Researcher: The target is the DNA/RNA-binding protein Alba, from Sulfolobales.

Target sequence: MDKKPNEVLVSMKNVEDYALEVITLLNQGAQEVDIKGVGRDIGKAVDVFNMIKDKLGNGVELGSVSIGSESRDKKRLSFILLRVKKVY

Starting minibinder: EEEEFDIKDLRQAKRRVLRMLRNLKGKSKKYKEIRKNFIKQYRELIKEYAEENGVEFEEEEEEE

A model of the two together, with the target as the first chain:
Amino acid sequence: MDKKPNEVLVSMKNVEDYALEVITLLNQGAQEVDIKGVGRDIGKAVDVFNMIKDKLGNGVELGSVSIGSESRDKKRLSFILLRVKKVY
Amino acid sequence: EEEEFDIKDLRQAKRRVLRMLRNLKGKSKKYKEIRKNFIKQYRELIKEYAEENGVEFEEEEEEE
Repeated sequence: MDKKPNEVLVSMKNVEDYALEVITLLNQGAQEVDIKGVGRDIGKAVDVFNMIKDKLGNGVELGSVSIGSESRDKKRLSFILLRVKKVY
Repeated sequence: EEEEFDIKDLRQAKRRVLRMLRNLKGKSKKYKEIRKNFIKQYRELIKEYAEENGVEFEEEEEEE
């Protein structure tokens, strides 16, 4: 149902590819999509949101921005979560 | 090598997030709160990183 927001993990694909992925999810009925960037991809995650906003304008809004860290194999990696919301 | 990308990437990401929020000024009340919470989270993350690695980071938005 809608209890878990869709999440797009930004990695090796182009910013445009992720932006289209998020837009597709929103067009398929998702009300919120989380864009996650880890480590060096944090800035790229922001770029993905900016492209979505550039393409959809007032059709989307930023619901939240979260930054934190997670442990992986004795490494601490920073991450960002940008929640994109559909505007009614 | 081991930490240089994490800290530099975080600072660059902070700048990009703040620029993004500034560009969303059409909804400034909401985005000001988001910005405030993000800066708080960012500062806490930098502080935790410094403590864990025994490194000092000077991160002041406006230092006079």

Modeller: All structures and binding effects here are computed by a model rather than measured.

Researcher: What does R16Q+Q41W+Y42V do to the binder? R16 forms a salt bridge with target D47 and contacts G43 and V46. Binder Q41 hydrogen-bonds to the backbone of target I67, a residue Y42 grazes.

Modeller: It ranks worse. W41 lies against target S66, I67 and G68, and V42 meets I67, but Q16 makes little contact. The lost polar bonds may outweigh the added packing.

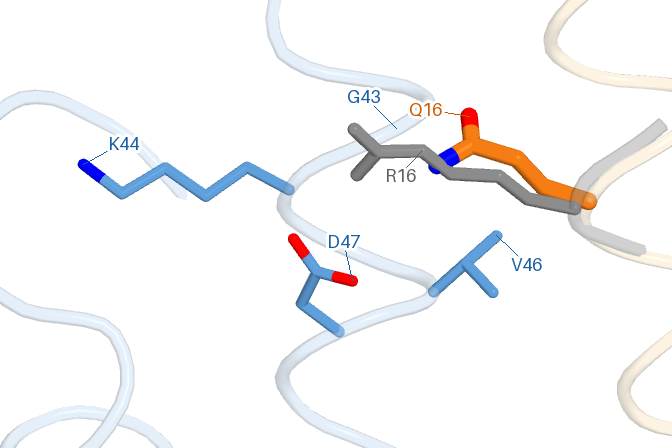
R16Q beside target G43, V46 and D47, with the old side chain gray, the new one orange and target residues blue. Dashes in these pictures mark polar contacts in a single prediction; a bond that most other predictions lack is treated as absent in the text.

Researcher: And K30D+Y31M+Q41I? K30 pairs with target E61, K30 and Y31 hydrogen-bond to target L62's backbone, and Q41 to I67's.

Modeller: This also ranks worse than the start. Those bonds disappear, although binder F5 gains contacts with target R76 and L77. D30 may be repelled by target E61, but its effect isn't isolated.

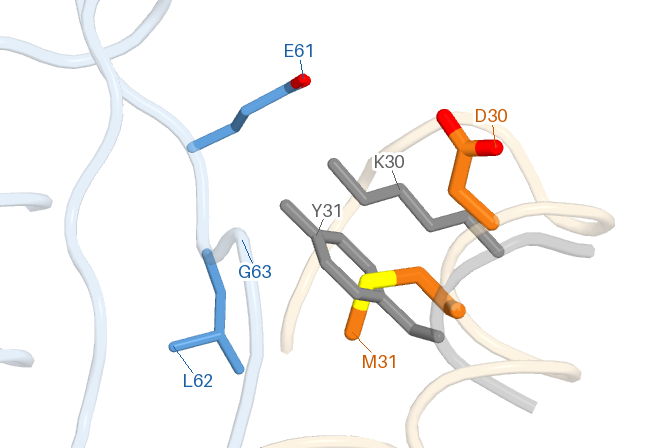
K30D+Y31M near target E61, L62 and G63.

Researcher: What about F38W+Q41W+E48L? F38 rests on target V65 and I67, Q41 bonds to the latter, and E48 pairs with target R76.

Modeller: The variant ranks far worse and cannot be placed reliably on the target. Two bulky tryptophans may crowd the target strand, though there are no contacts to confirm that.

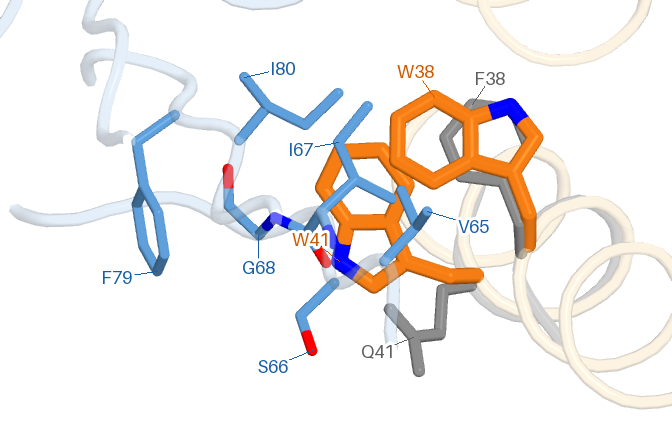
F38W+Q41W overlaid on the earlier pose, by target V65, S66 and I67.

Researcher: How does R16L+K27S fare? R16 has its bridge to target D47, while K27, in the binder's loop, has no stable partner.

Modeller: The ranking is about level, so the start remains the running best. L16 still covers target G43 and V46, suggesting that nonpolar contact can stand in for the salt bridge.

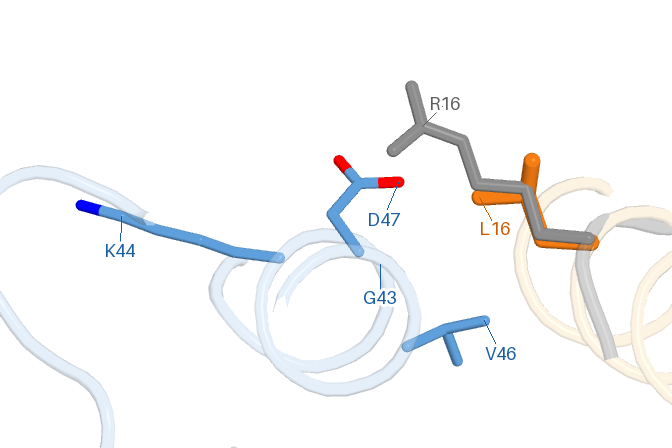
R16L with target G43, V46 and D47.

Researcher: Take R16S+Y31L+L45K. R16 contacts the target helix, Y31 holds target L62, and L45, in the binder's second helix, lies along target I67, G68 and S69.

Modeller: Again it ranks about the same. S16 touches target V46 and L31 loses contact. K45 keeps leucine's packing and adds a hydrogen bond to target S69, perhaps offsetting the losses.

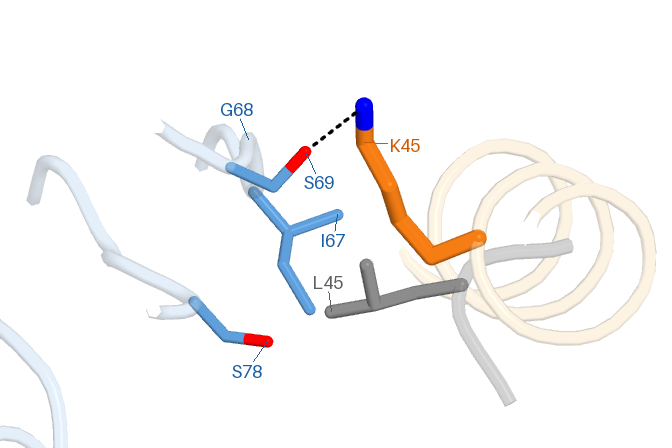
L45K alongside target I67, G68 and S69.

Researcher: And L21Y+L45V? L21, in the first helix, only brushes target L62, while L45 spans those three strand residues.

Modeller: That pair ranks worse. Y21 settles against target L62, but V45 retains only target G68. Valine is probably too short to cover the strand.

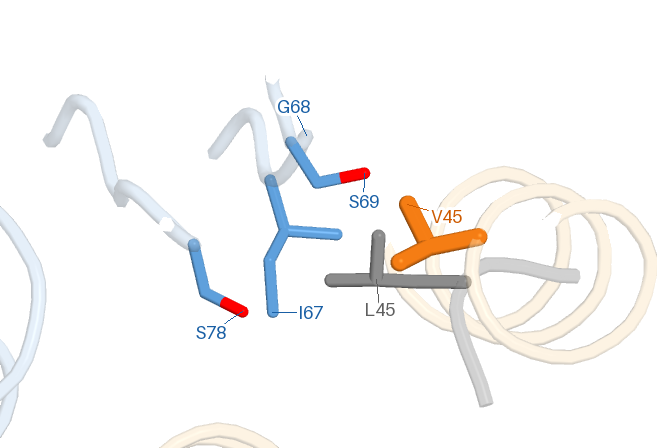
L45V alongside target I67, G68 and S69.

Researcher: What happens with D6Y+K25P? D6, in the first helix, hydrogen-bonds to target S78, and loop residue K25 has no lasting contact.

Modeller: It ranks better and becomes the running best. Y6 spreads over target S69, R76, L77 and S78, and P25 meets target K53. Either gain could help, and together they apparently outweigh binder Y31 and E48 losing their bonds to the target.

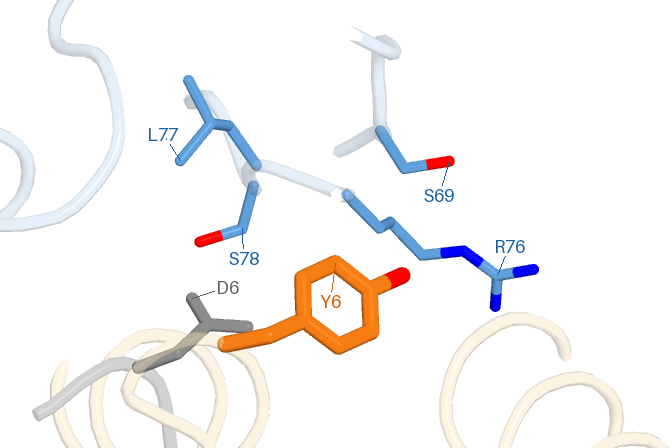
D6Y among target S69, R76, L77 and S78.

Researcher: From there, what of R16K+P25K+K27P? R16 pairs with target D47, P25 touches target K53, and K27 is free.

Modeller: There is little change in rank, and the mutations aren't kept. K16 preserves the bridge, K25 and P27 make no stable contact, and binder D9 pairs with target R40. This hints that Y6 matters more than P25, though compensation is possible.

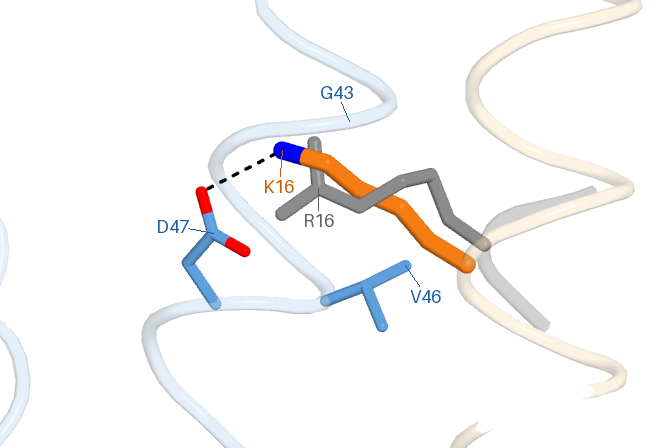
R16K next to target G43, V46 and D47.

Researcher: How about E1S+E33R+E63K? None of these glutamates holds on to the target.

Modeller: The variant ranks better, so all three carry forward. The new residues make no lasting contact either, leaving the gain unexplained by the interface.

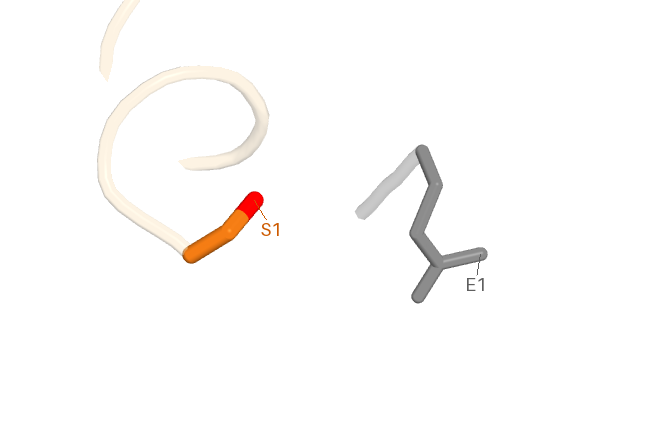
E1S, with the old binder overlaid on the new pose.

Researcher: Consider Y6F+D9E+L45E. Y6 covers its four target residues, D9 contacts target G39 and R40's backbone, and L45 rests on target I67 and G68.

Modeller: It ranks worse. F6 keeps only target S78, E9 loses the backbone hydrogen bond, and E45 leaves target I67 while bonding to S69 and R76. Tyrosine's hydroxyl may help seat the ring, but any of the three could be responsible.

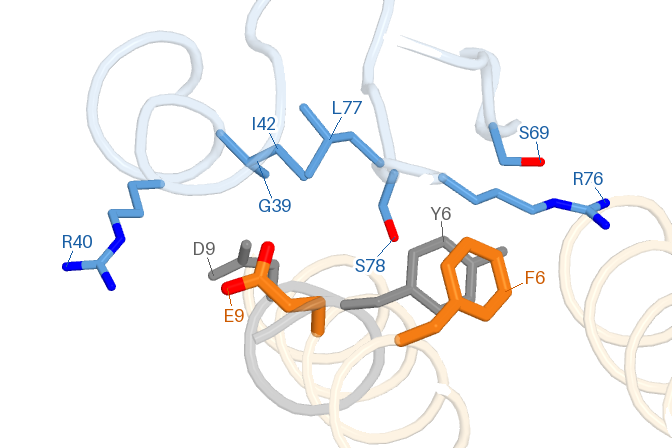
Y6F+D9E near target G39, R40, R76 and S78.

Researcher: And K8E+E59P, at two binder positions without stable target contacts?

Modeller: The rank hardly moves, and the running best stands. Binder F5 picks up target R40, but neither new residue engages the target, which probably explains the indifference.

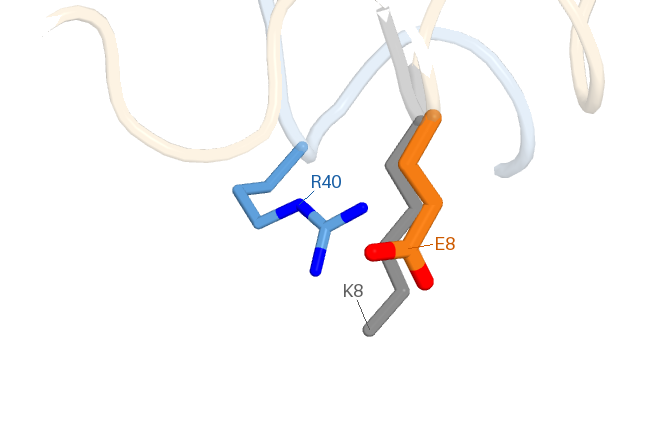
K8E with target R40.

Researcher: What does K27R+I34R do? K27 now pairs with target E61, and I34, in the second helix, sits on target L62 and V65.

Modeller: It ranks far worse, with no dependable bound arrangement. Burying a charge against that hydrophobic patch is the likely cause, since K27R is conservative, but neither mutation appears alone.

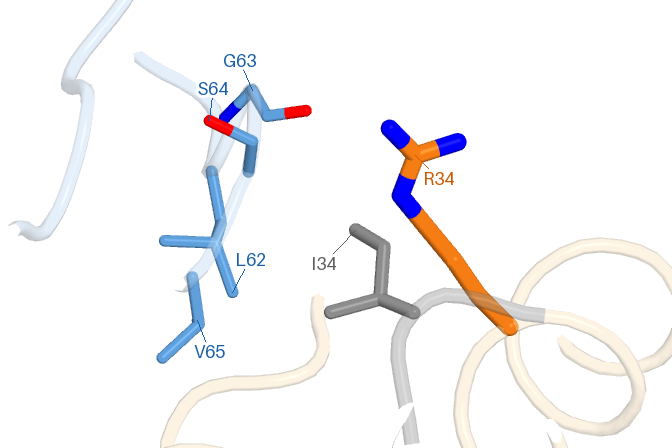
I34R overlaid on the earlier pose, by target L62, S64 and V65.

Researcher: What about R16V+E60D+E62F? R16 still bonds to target G43 and D47, while the two tail glutamates have no regular partners.

Modeller: This ranks better and is the new running best. V16 touches only target V46, and the tail residues stay unengaged. A small hydrophobic residue may suit that spot, though the contacts don't show which mutation helps.

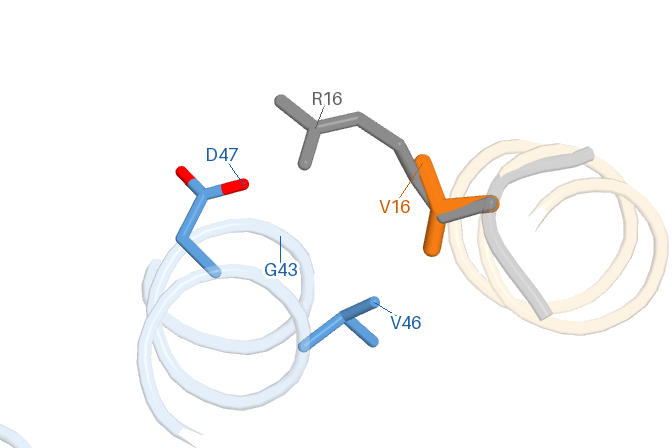
R16V facing target G43, V46 and D47.

Researcher: And I7L+Q12F+Y31I? I7 has no stable contact, Q12 skims target G43, and Y31 now just grazes target L62.

Modeller: Together they rank better and are kept. F12 lies on target G43, while L7 and I31 stay clear. Binder E3 gains a bridge to target R76 and V17 reaches target I80, although K30 loses its backbone bond. Glycine leaves the helix backbone exposed, plausibly suiting a flat ring, but the credit may be shared.

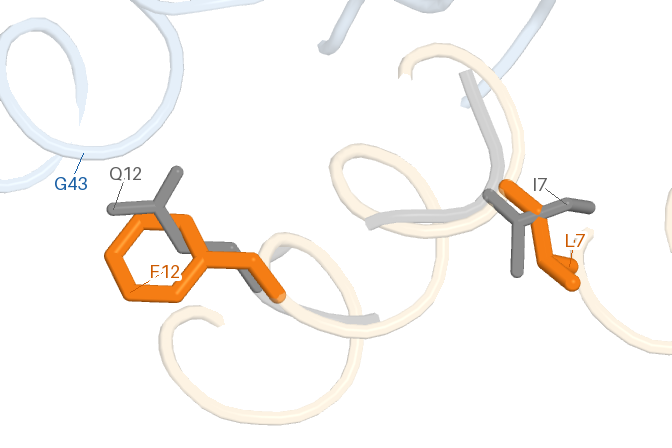
I7L+Q12F with target G43.

Researcher: How does E4R+Y49T compare? E4 has no lasting partner, and Y49, in the second helix, lightly touches target R76.

Modeller: It ranks worse, even though T49 hydrogen-bonds to target R76. R4 makes no stable contact, so the contacts offer no clear explanation.

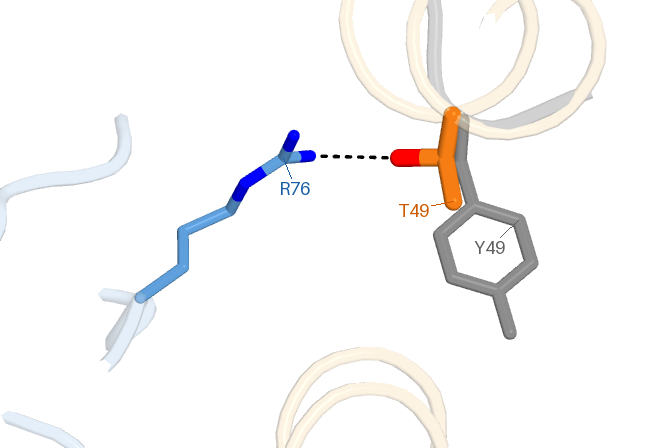
Y49T beside target R76.

Researcher: And K8E+Y49T, replacing the unengaged K8 along with that same tyrosine?

Modeller: This too ranks worse. E8 stays free and T49 scarcely reaches target R76. Because K8E was tolerated earlier, suspicion falls on Y49T; the ring may support the binder's own fold.

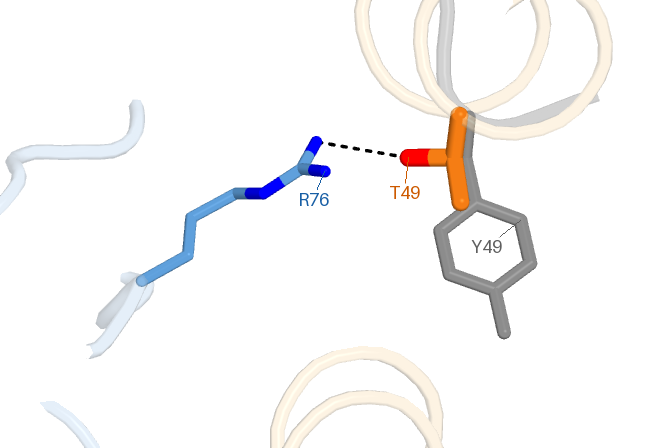
Y49T and target R76.

Researcher: What of E3G+D9A+L45V? E3 pairs with target R76, D9 touches target G39, and L45 covers target I67 and G68.

Modeller: It ranks worse than the running best. A9 keeps target G39, but G3 loses the salt bridge and V45 only skims the strand. Both losses plausibly contribute, and glycine may also loosen the helix.

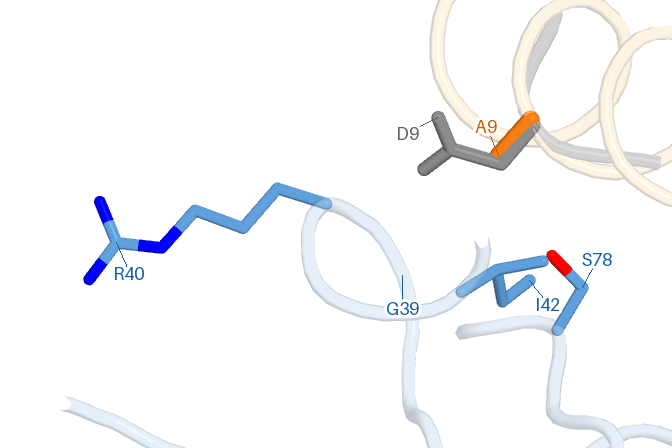
D9A near target G39, R40 and I42.

Researcher: Which design is best overall?

Modeller: The one carrying E1S+D6Y+I7L+Q12F+R16V+K25P+Y31I+E33R+E60D+E62F+E63K. It ranks far better than the start, and its interface is predicted with confidence.

Final sequence: SEEEFYLKDLRFAKRVVLRMLRNLPGKSKKIKRIRKNFIKQYRELIKEYAEENGVEFEEDEFKE

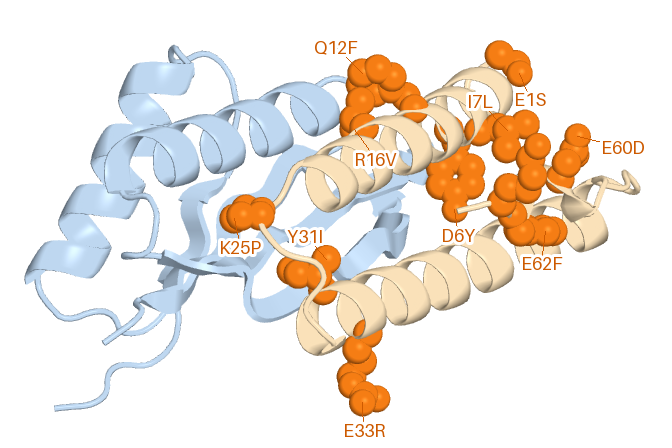
The final complex, with the target pale blue, the binder pale orange and side chains that differ from the start as orange spheres.

Researcher: So what does this target want from a binder?

Modeller: The predictions favor broad hydrophobic coverage of its helix and strands. Binder A13, V16, M20 and L24 follow target I42, V46 and F49, while binder L10, V17, I34, F38 and L45 cover target L62, V65, I67 and I80. Around that core, they favor tyrosine at binder position 6, possibly a ring at 12, and a long side chain at 45. The polar anchors are binder Q41 on target I67's backbone, K30 by target E61, and E3 and E52 by target R76. The bridge to target D47 appears dispensable.

They disfavor variants with arginine at binder position 34, paired tryptophans at 38 and 41, aspartate at 30, valine at 45 or threonine at 49. Since every mutation comes with others, these preferences remain inferences.